Mutating a nanobody against a LytTR family transcriptional regulator

The target is a LytTR family transcriptional regulator from Chitinophagaceae, possibly a single domain of it: MMTTLMNEKDTKKRTRILVKKGVEYILLKLEDVVFFYTEEKLVFAIDKMKQKYVVDKNLSMLEAGLDNTVFFRANRKYIVNINFVKGYKPYQKVKLIVDMTLPDLNHSIIVSQETAPYFRKWIAEM

The starting binder is a nanobody, numbered sequentially along its chain: QVQLVESGGGLVQPGRSLRLSCAASGYNFGNLIIAWYRQAPGKQRELVASIFGGPITFYADSVKGRFTISRDNGKNTVYLQMNSLKPEDTAVYYCNVMFSDYWGQGTQVTVSS

Predicted starting complex, target first:
């Protein structure tokens, strides 16, 4: 249907996302997004300057449109950008906790047992 | 509006094969983790297999070597090839975009002699 012509060349990478801060609509560069997350049924983006924006898409819709060599759905709550991941370490034996490059984000990003193998492979293949 | 439709279930004898399909509409799921779960009566839903980015797959130990998950992004469809079926594989099989509320209605697989 809408995908016939799109299947060949329509997987273009988007470089910006429309977000909201207060009353302003802002085109935020995706390369500047540290992570997306949900809180109280809202979706937010945090940028490299630690500014918080509202996103009018749920995480699953965001994930579908994002470059999966750059962004990874870590759990129900977070999508992280590889360029702001410092590393990871074991958490509660079967999970992973992600170390981010930016300090004092006050967010704990846990990769679940079921997605930990995917996260390890995703990191290794970057 | 996202919809997932499972098909390919049925009644088969032990040792036979089935191929399940999960077709998506509403958005492209080529960049997503797509999973097959199953639920037998009175049991919790369990992860059977999942696929991310085409080459990255996971299988539950109980199906490893017998089941193969694959995708065709041109058809926006994920497949579960189920070989050497056993009575304990009897369940309703669901596909799901991992971490989402997007589930199909399920397809029944019954393995009985």
């Amino acid at each position: 249907m809408m995908t016939t012509l799109m299947n060949e060349k329509d997987t273009k990478k988007r470089t910006r996302i429309l977000v909201k801060k207060g009353v302003e609509y802002i085109l935020l560069k995706l390369e500047d997004v540290v992570f997306f997350y949900t809180e109280e049924k809202l979706v937010f983006a945090i940028d490299k300057m630690k500014q918080k924006y509202v996103v009018d898409k749920n995480l699953s819709m965001l994930e579908a449109g994002l470059d999966n060599t750059v962004f990874f759905r870590a759990n129900r709550k977070y999508i992280v950008n590889i360029n702001f991941v410092k590393g990871y370490k074991p958490y509660q034996k079967v999970k992973l906790i992600v170390d981010m490059t930016l300090p004092d984000l006050n967010h704990s990003i846990i990769v679940s047992q079921e997605t930990a193998p995917y996260f390890r492979k995703w990191i290794a293949e970057m | 509006q996202v919809q997932l439709v499972e098909s390919g279930g049925g009644l088969v004898q032990p040792g036979r094969s089935l191929r399940l399909s999960c077709a998506a509409s509403g958005y492209n799921f080529g960049n997503l983790i797509i999973a097959w779960y199953r639920q037998a009566p009175g049991k919790q839903r369990e992860l059977v297999a999942s696929i991310f980015g085409g080459p990255i797959t996971f299988y539950a130990d109980s199906v490893k070597g017998r089941f193969t998950i694959s995708r065709d992004n041109g058809k926006n469809t994920v497949y579960l090839q189920m070989n050497s079926l056993k009575p304990e594989d009897t369940a309703v099989y669901y596909c799901n975009v991992m971490f989402s509320d997007y589930w199909g209605q399920g397809t029944q697989v019954t393995v009985s002699s």

All structures and outcomes described here are predicted by computation, and none has been measured in an experiment.

Mutant 1. Relative to the starting design, changing isoleucine 56 to tryptophan in CDR2 makes the nanobody a better predicted binder. Ile56 packs against Tyr118 and Lys121 on a target helix. Trp56 keeps those contacts and reaches further along the helix to Trp122 and Glu125. The broad indole ring probably helps by covering more aromatic surface and more of the nonpolar stems of the charged side chains. This mutant becomes the baseline.

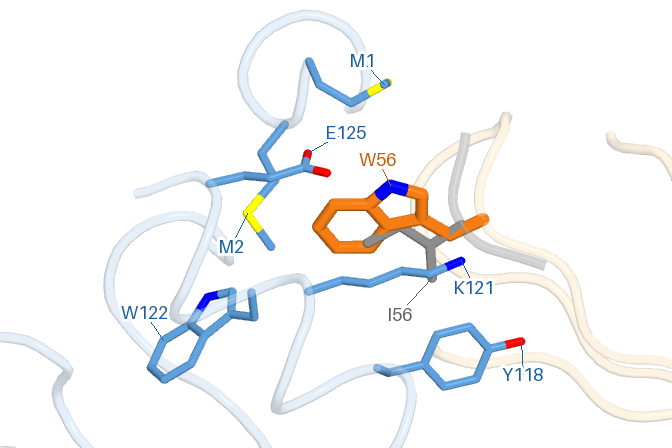
Isoleucine 56 to tryptophan, with the old side chain in gray, the new one in orange, and target residues including Tyr118, Lys121, Trp122 and Glu125 in blue. In every panel, a dashed line is a polar contact in that particular model; the discussion ignores those that don't recur across predictions.

Mutant 2. When glycine 30 to proline is modeled in CDR1, the complex is destabilized. Gly30 only grazes the target's Asn68, and with proline the nanobody has no reliable placement. Glycine allows backbone angles that proline's ring forbids, so the mutation may distort the loop, although the contacts cannot confirm this. Gly30 stays.

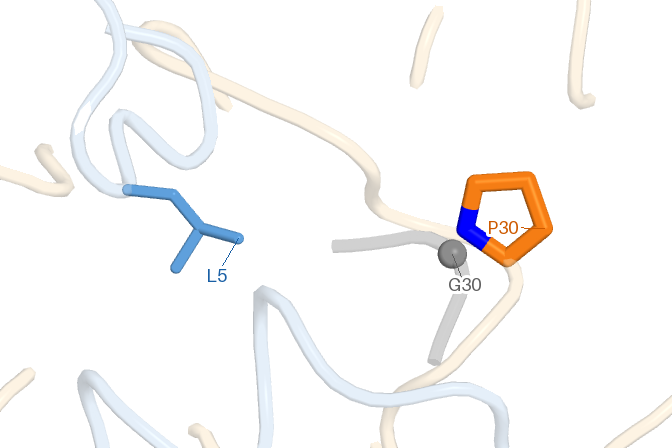
Glycine 30 to proline, shown with the target's Leu5.

Mutant 3. The tryptophan 56 to glutamate variant shows much poorer predicted binding. The ring that lies across the target's Tyr118, Lys121, Trp122 and Glu125 is gone, and no convincing complex emerges. Glutamate could in principle pair with Lys121, but it offers little nonpolar surface and could bring a negative charge close to Glu125. The baseline keeps Trp56.

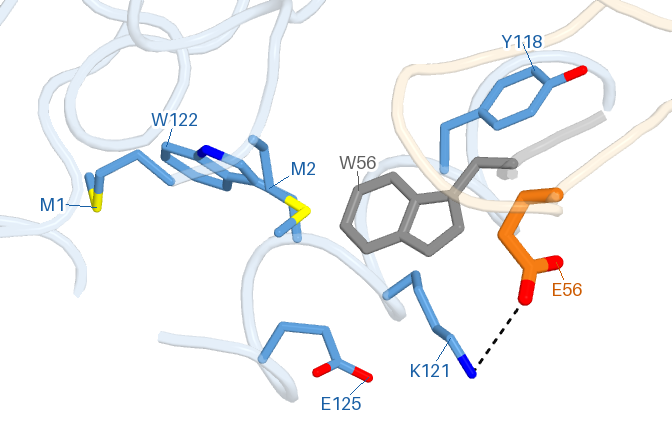
Tryptophan 56 to glutamate, shown with the target's Tyr118, Lys121, Trp122 and Glu125.

Mutant 4. Compared with the baseline, tryptophan 56 to asparagine makes the nanobody a far poorer predicted binder. Again the packing along the target helix gives way to an uncertain placement. Because asparagine is neutral, charge repulsion cannot be the whole explanation at this position. The likelier common cause is the loss of hydrophobic bulk, which isoleucine supplies in part and tryptophan more fully. Trp56 is retained.

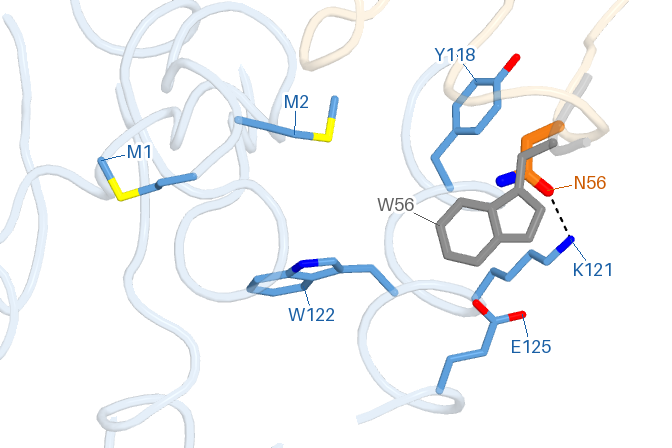
Tryptophan 56 to asparagine, beside target residues Tyr118, Lys121, Trp122 and Glu125.

Mutant 5. With phenylalanine 52 to tyrosine in CDR2, the modeled complex is stabilized. Phe52 packs against the target's Asn68, Phe72 and Tyr118. Tyr52 stays against the two aromatic residues but no longer packs on Asn68. Its hydroxyl may suit a partly exposed edge of this patch, but no new hydrogen bond to the target appears, so the contacts leave the gain unexplained. Tyr52 joins Trp56 in the baseline.

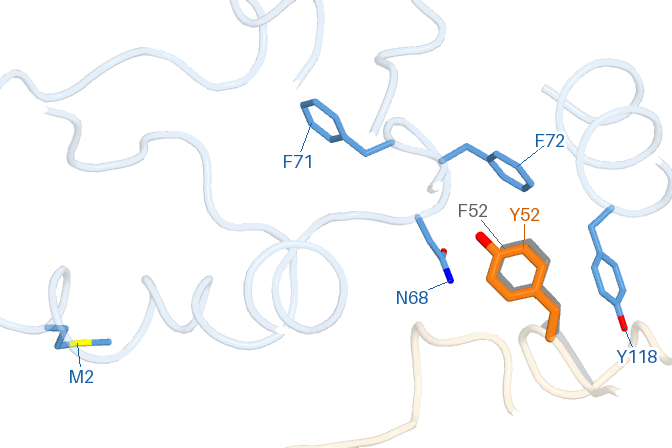
Phenylalanine 52 to tyrosine, with the target's Asn68, Phe71, Phe72 and Tyr118.

Mutant 6. The tyrosine 52 to leucine variant is predicted to bind much more weakly. Tyr52 rests against the target's Phe72 and Tyr118, whereas the leucine mutant has no dependable binding pose. Leucine is hydrophobic but shorter and branched, which suggests that this site needs the reach and flat face of a ring as well as nonpolar character. Tyr52 stays.

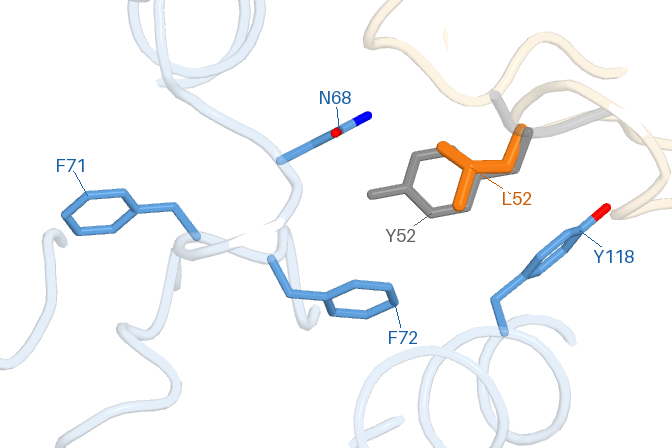
Tyrosine 52 to leucine, with the target's Asn68, Phe71, Phe72 and Tyr118.

Mutant 7. Changing phenylalanine 99 to leucine in CDR3 leaves the nanobody about equal to the baseline in predicted binding. Phe99 hydrogen-bonds through its backbone to the target's Arg73 and packs against Arg73, Ala74, Asn75, Arg76, Ser112 and Thr115. Leu99 gives up Ala74 and Ser112, but adds packing on Glu114 and a backbone hydrogen bond to Arg76. These changes appear to cancel, so a ring seems dispensable in this largely polar site. With no clear gain, the baseline keeps Phe99.

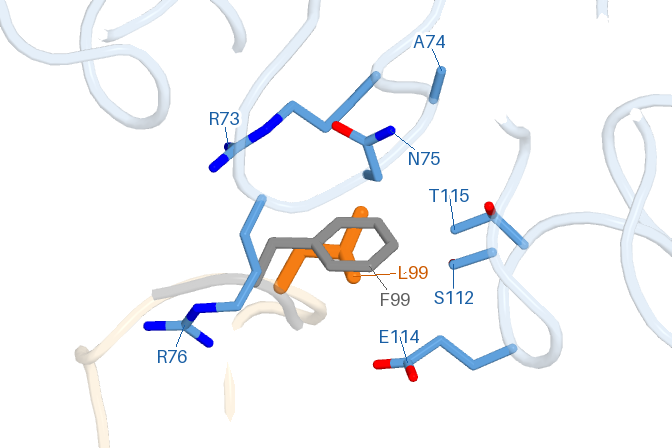
Phenylalanine 99 to leucine, among the target's Arg73, Ala74, Asn75, Arg76, Ser112, Glu114 and Thr115.

Mutant 8. When tyrosine 52 to aspartate is modeled, the complex is strongly destabilized. The ring contacts with the target's Phe72 and Tyr118 are removed, and the nanobody cannot be placed with confidence. A short carboxylate is costly to strip of water and would cover little of this aromatic patch, which plausibly accounts for the loss. The mutation is discarded.

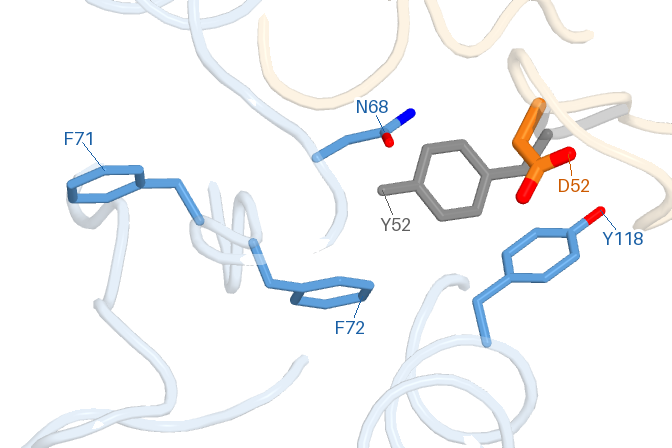
Tyrosine 52 to aspartate, laid onto the baseline's pose near the target's Asn68, Phe71, Phe72 and Tyr118.

Mutant 9. The phenylalanine 99 to threonine variant shows much poorer predicted binding. Thr99 keeps the backbone hydrogen bond to the target's Arg73, still packs on Arg73, Asn75 and Thr115, and forms a main-chain hydrogen bond with Arg76. It loses the packing on Ala74, Arg76 and Ser112. Elsewhere, the nanobody's Ile33 leaves Thr115 and its Ser50 packs on Tyr118. Threonine may be too short to fill the site, and it makes no side-chain hydrogen bond to the target in compensation. Phe99 remains.

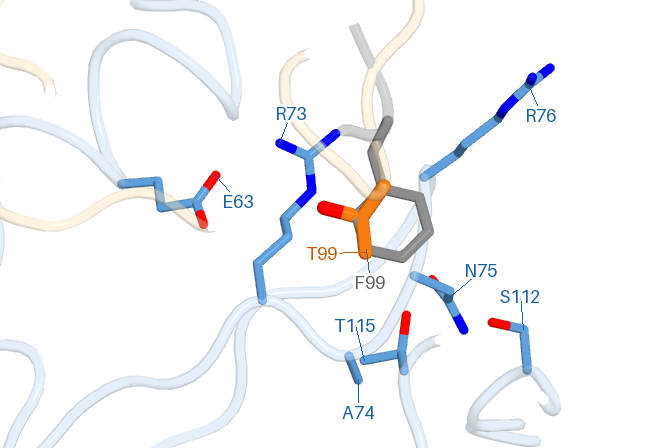
Phenylalanine 99 to threonine, among target residues including Arg73, Asn75, Arg76 and Thr115.

Mutant 10. Relative to the baseline, threonine 57 to leucine in CDR2 makes the nanobody a poorer predicted binder. Both side chains only brush the target's Tyr118, so the contacts do not explain the drop. Threonine generally suits extended backbone, and it may help hold the neighboring nanobody residues Trp56 and Phe58 in place. Thr57 is kept.

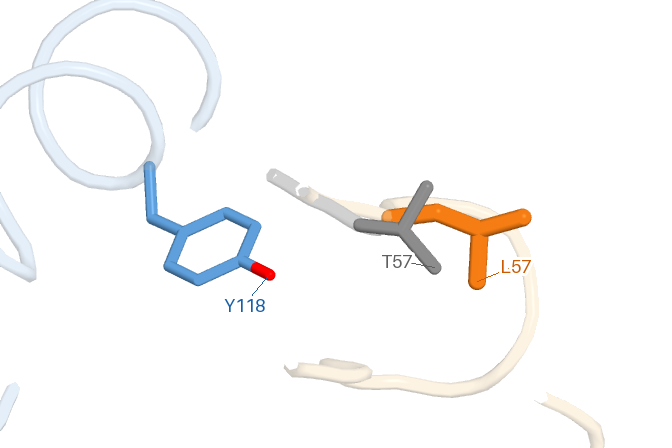
Threonine 57 to leucine, near the target's Tyr118.

Mutant 11. Modeling leucine 32 to isoleucine in CDR1 gives a less stable complex. Leu32 packs against Glu63 and Ala64 on another target helix, while Ile32 makes only glancing contact with Glu63. The nanobody's Tyr27 also loses its packing on Met61, and its Phe99 loses that on Ser112. The two isomers are the same size, so isoleucine's branch next to the backbone may be shifting the loop and its neighbors. The baseline is unchanged.

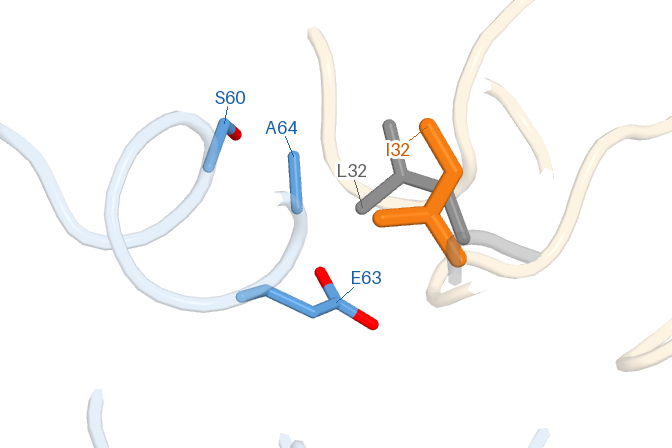
Leucine 32 to isoleucine, with the target's Ser60, Glu63 and Ala64.

Mutant 12. The phenylalanine 99 to asparagine variant shows better predicted binding. Asn99 packs less widely than Phe99, keeping only the target's Arg73 and Asn75. However, it retains the backbone hydrogen bond to Arg73, and its side chain adds hydrogen bonds to the Arg73 backbone and to Thr115. The nanobody's framework residue Tyr37 now packs on and hydrogen-bonds to Glu114. Ser50 and Ile33 change contacts just as they do with threonine, so those shifts are unlikely to explain the gain. More probably, the amide satisfies polar groups that the other side chains tried here do not. Asn99 enters the baseline.

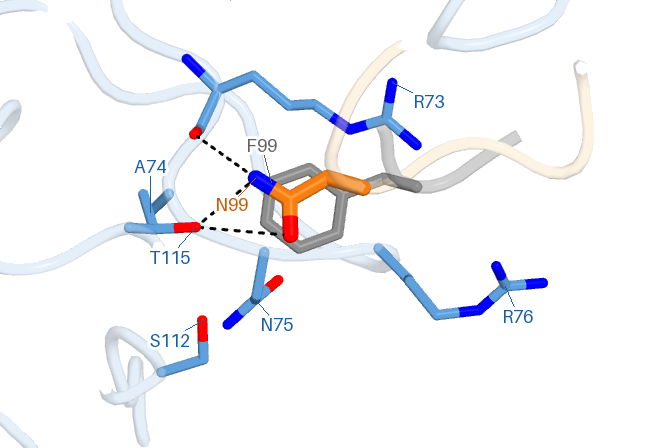
Phenylalanine 99 to asparagine, among the target's Arg73, Ala74, Asn75, Arg76, Ser112 and Thr115.

Mutant 13. Glycine 26 to serine in CDR1 makes the nanobody a roughly equivalent predicted binder. Gly26 just skims the target's Met61, and Ser26 forms no consistent contact with the target. The position seems to lie at the rim of the interface, where a small polar side chain costs little and adds little. Gly26 stays.

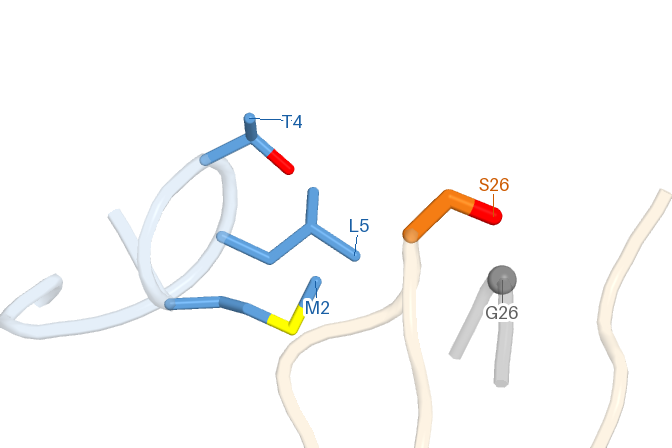
Glycine 26 to serine, shown with the target's Met2, Thr4 and Leu5.

Mutant 14. When methionine 98 to histidine is modeled in CDR3, the complex is destabilized. Met98 packs against the target's Glu114 and Thr115. His98 keeps the Glu114 contact but trades packing on Thr115 for a hydrogen bond, and the nanobody's Tyr102 gains a hydrogen bond to the target's Asn58. Extra hydrogen bonds do not guarantee a gain, since they replace bonds to water, and flexible methionine may fit this surface better than a rigid polar ring. Met98 is retained.

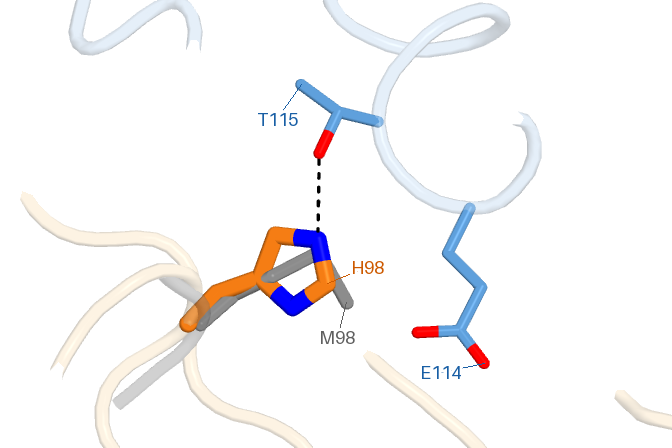
Methionine 98 to histidine, beside the target's Glu114 and Thr115.

Mutant 15. The tyrosine 52 to phenylalanine variant is predicted to bind far more weakly. Only a hydroxyl is removed from the ring that packs on the target's Phe72 and Tyr118, yet no trustworthy pose remains. The direction agrees with mutant 5, but the size is surprising, because earlier designs with Phe52 do form a defined interface. The hydroxyl may matter more now that Asn99 has replaced Phe99, though the contacts do not show why. Tyr52 stays.

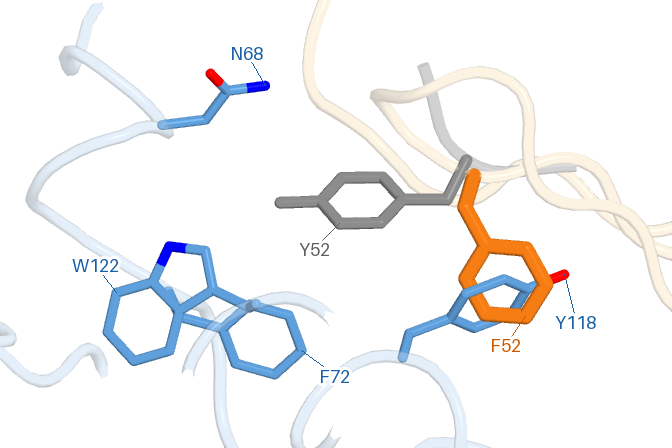
Tyrosine 52 to phenylalanine, laid onto the baseline's pose near the target's Asn68, Phe72, Tyr118 and Trp122.

Mutant 16. Relative to the baseline, leucine 32 to alanine makes the nanobody a better predicted binder. In this baseline Leu32 packs only on the target's Glu63, which Ala32 hardly reaches. The new contacts arise elsewhere: the nanobody's Asn31 hydrogen-bonds to the Glu63 backbone, and its Asn99 packs on Arg76. Isoleucine also loses direct contact here, but it keeps its bulk, whereas alanine may leave room for the loops to settle closer. Ala32 is carried forward.

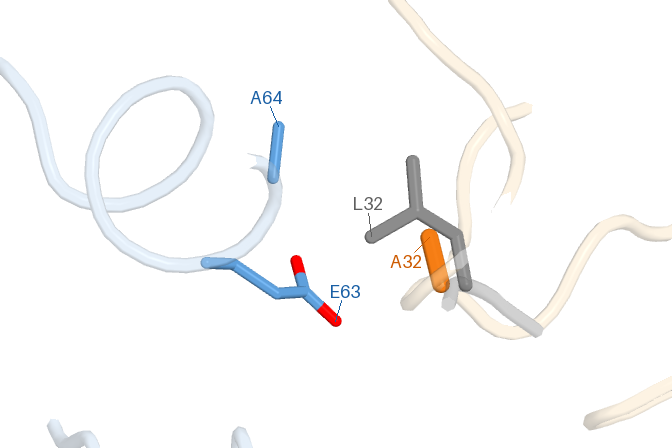
Leucine 32 to alanine, with the target's Glu63 and Ala64.

Mutant 16 is the best design overall, combining Ala32, Tyr52, Trp56 and Asn99. It is predicted to bind far better than the starting nanobody, and its interface is modeled with confidence. Its sequence is: QVQLVESGGGLVQPGRSLRLSCAASGYNFGNAIIAWYRQAPGKQRELVASIYGGPWTFYADSVKGRFTISRDNGKNTVYLQMNSLKPEDTAVYYCNVMNSDYWGQGTQVTVSS

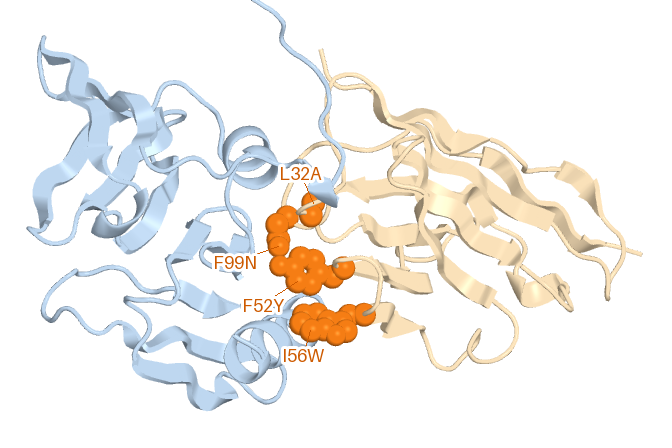
The whole final complex, with the target in pale blue, the nanobody in pale orange, and the side chains that differ from the start as orange spheres.

Against the target's aromatic patch of Phe72, Tyr118 and Trp122, the predictions favor large rings in CDR2: tyrosine at 52 and tryptophan at 56. The nanobody's Ile33, Ser50 and Phe58 also meet Tyr118. Small polar or acidic residues fare badly at the two ring positions, and neither leucine nor phenylalanine matches Tyr52.

At the target's polar stretch from Arg73 to Arg76 and the nearby Thr115, the predictions favor asparagine at nanobody position 99, with flexible, nonpolar methionine beside it at 98. Phenylalanine and leucine are tolerated at 99, while threonine at 99 and histidine at 98 are disfavored. In the final model this region is supported by a salt bridge from the nanobody's Asp101 to Arg76 and a hydrogen bond from its Tyr37 to Glu114, though neither nanobody residue is varied here.

Along the target helix that carries Glu63 and Ala64, the nanobody's Tyr27 and Asn31 make the main contacts, and the predictions favor a small residue at 32, apparently to let them sit close. They argue against isoleucine at 32, proline at 30 and leucine at 57, a reminder that residues with little direct contact can still affect the modeled fit.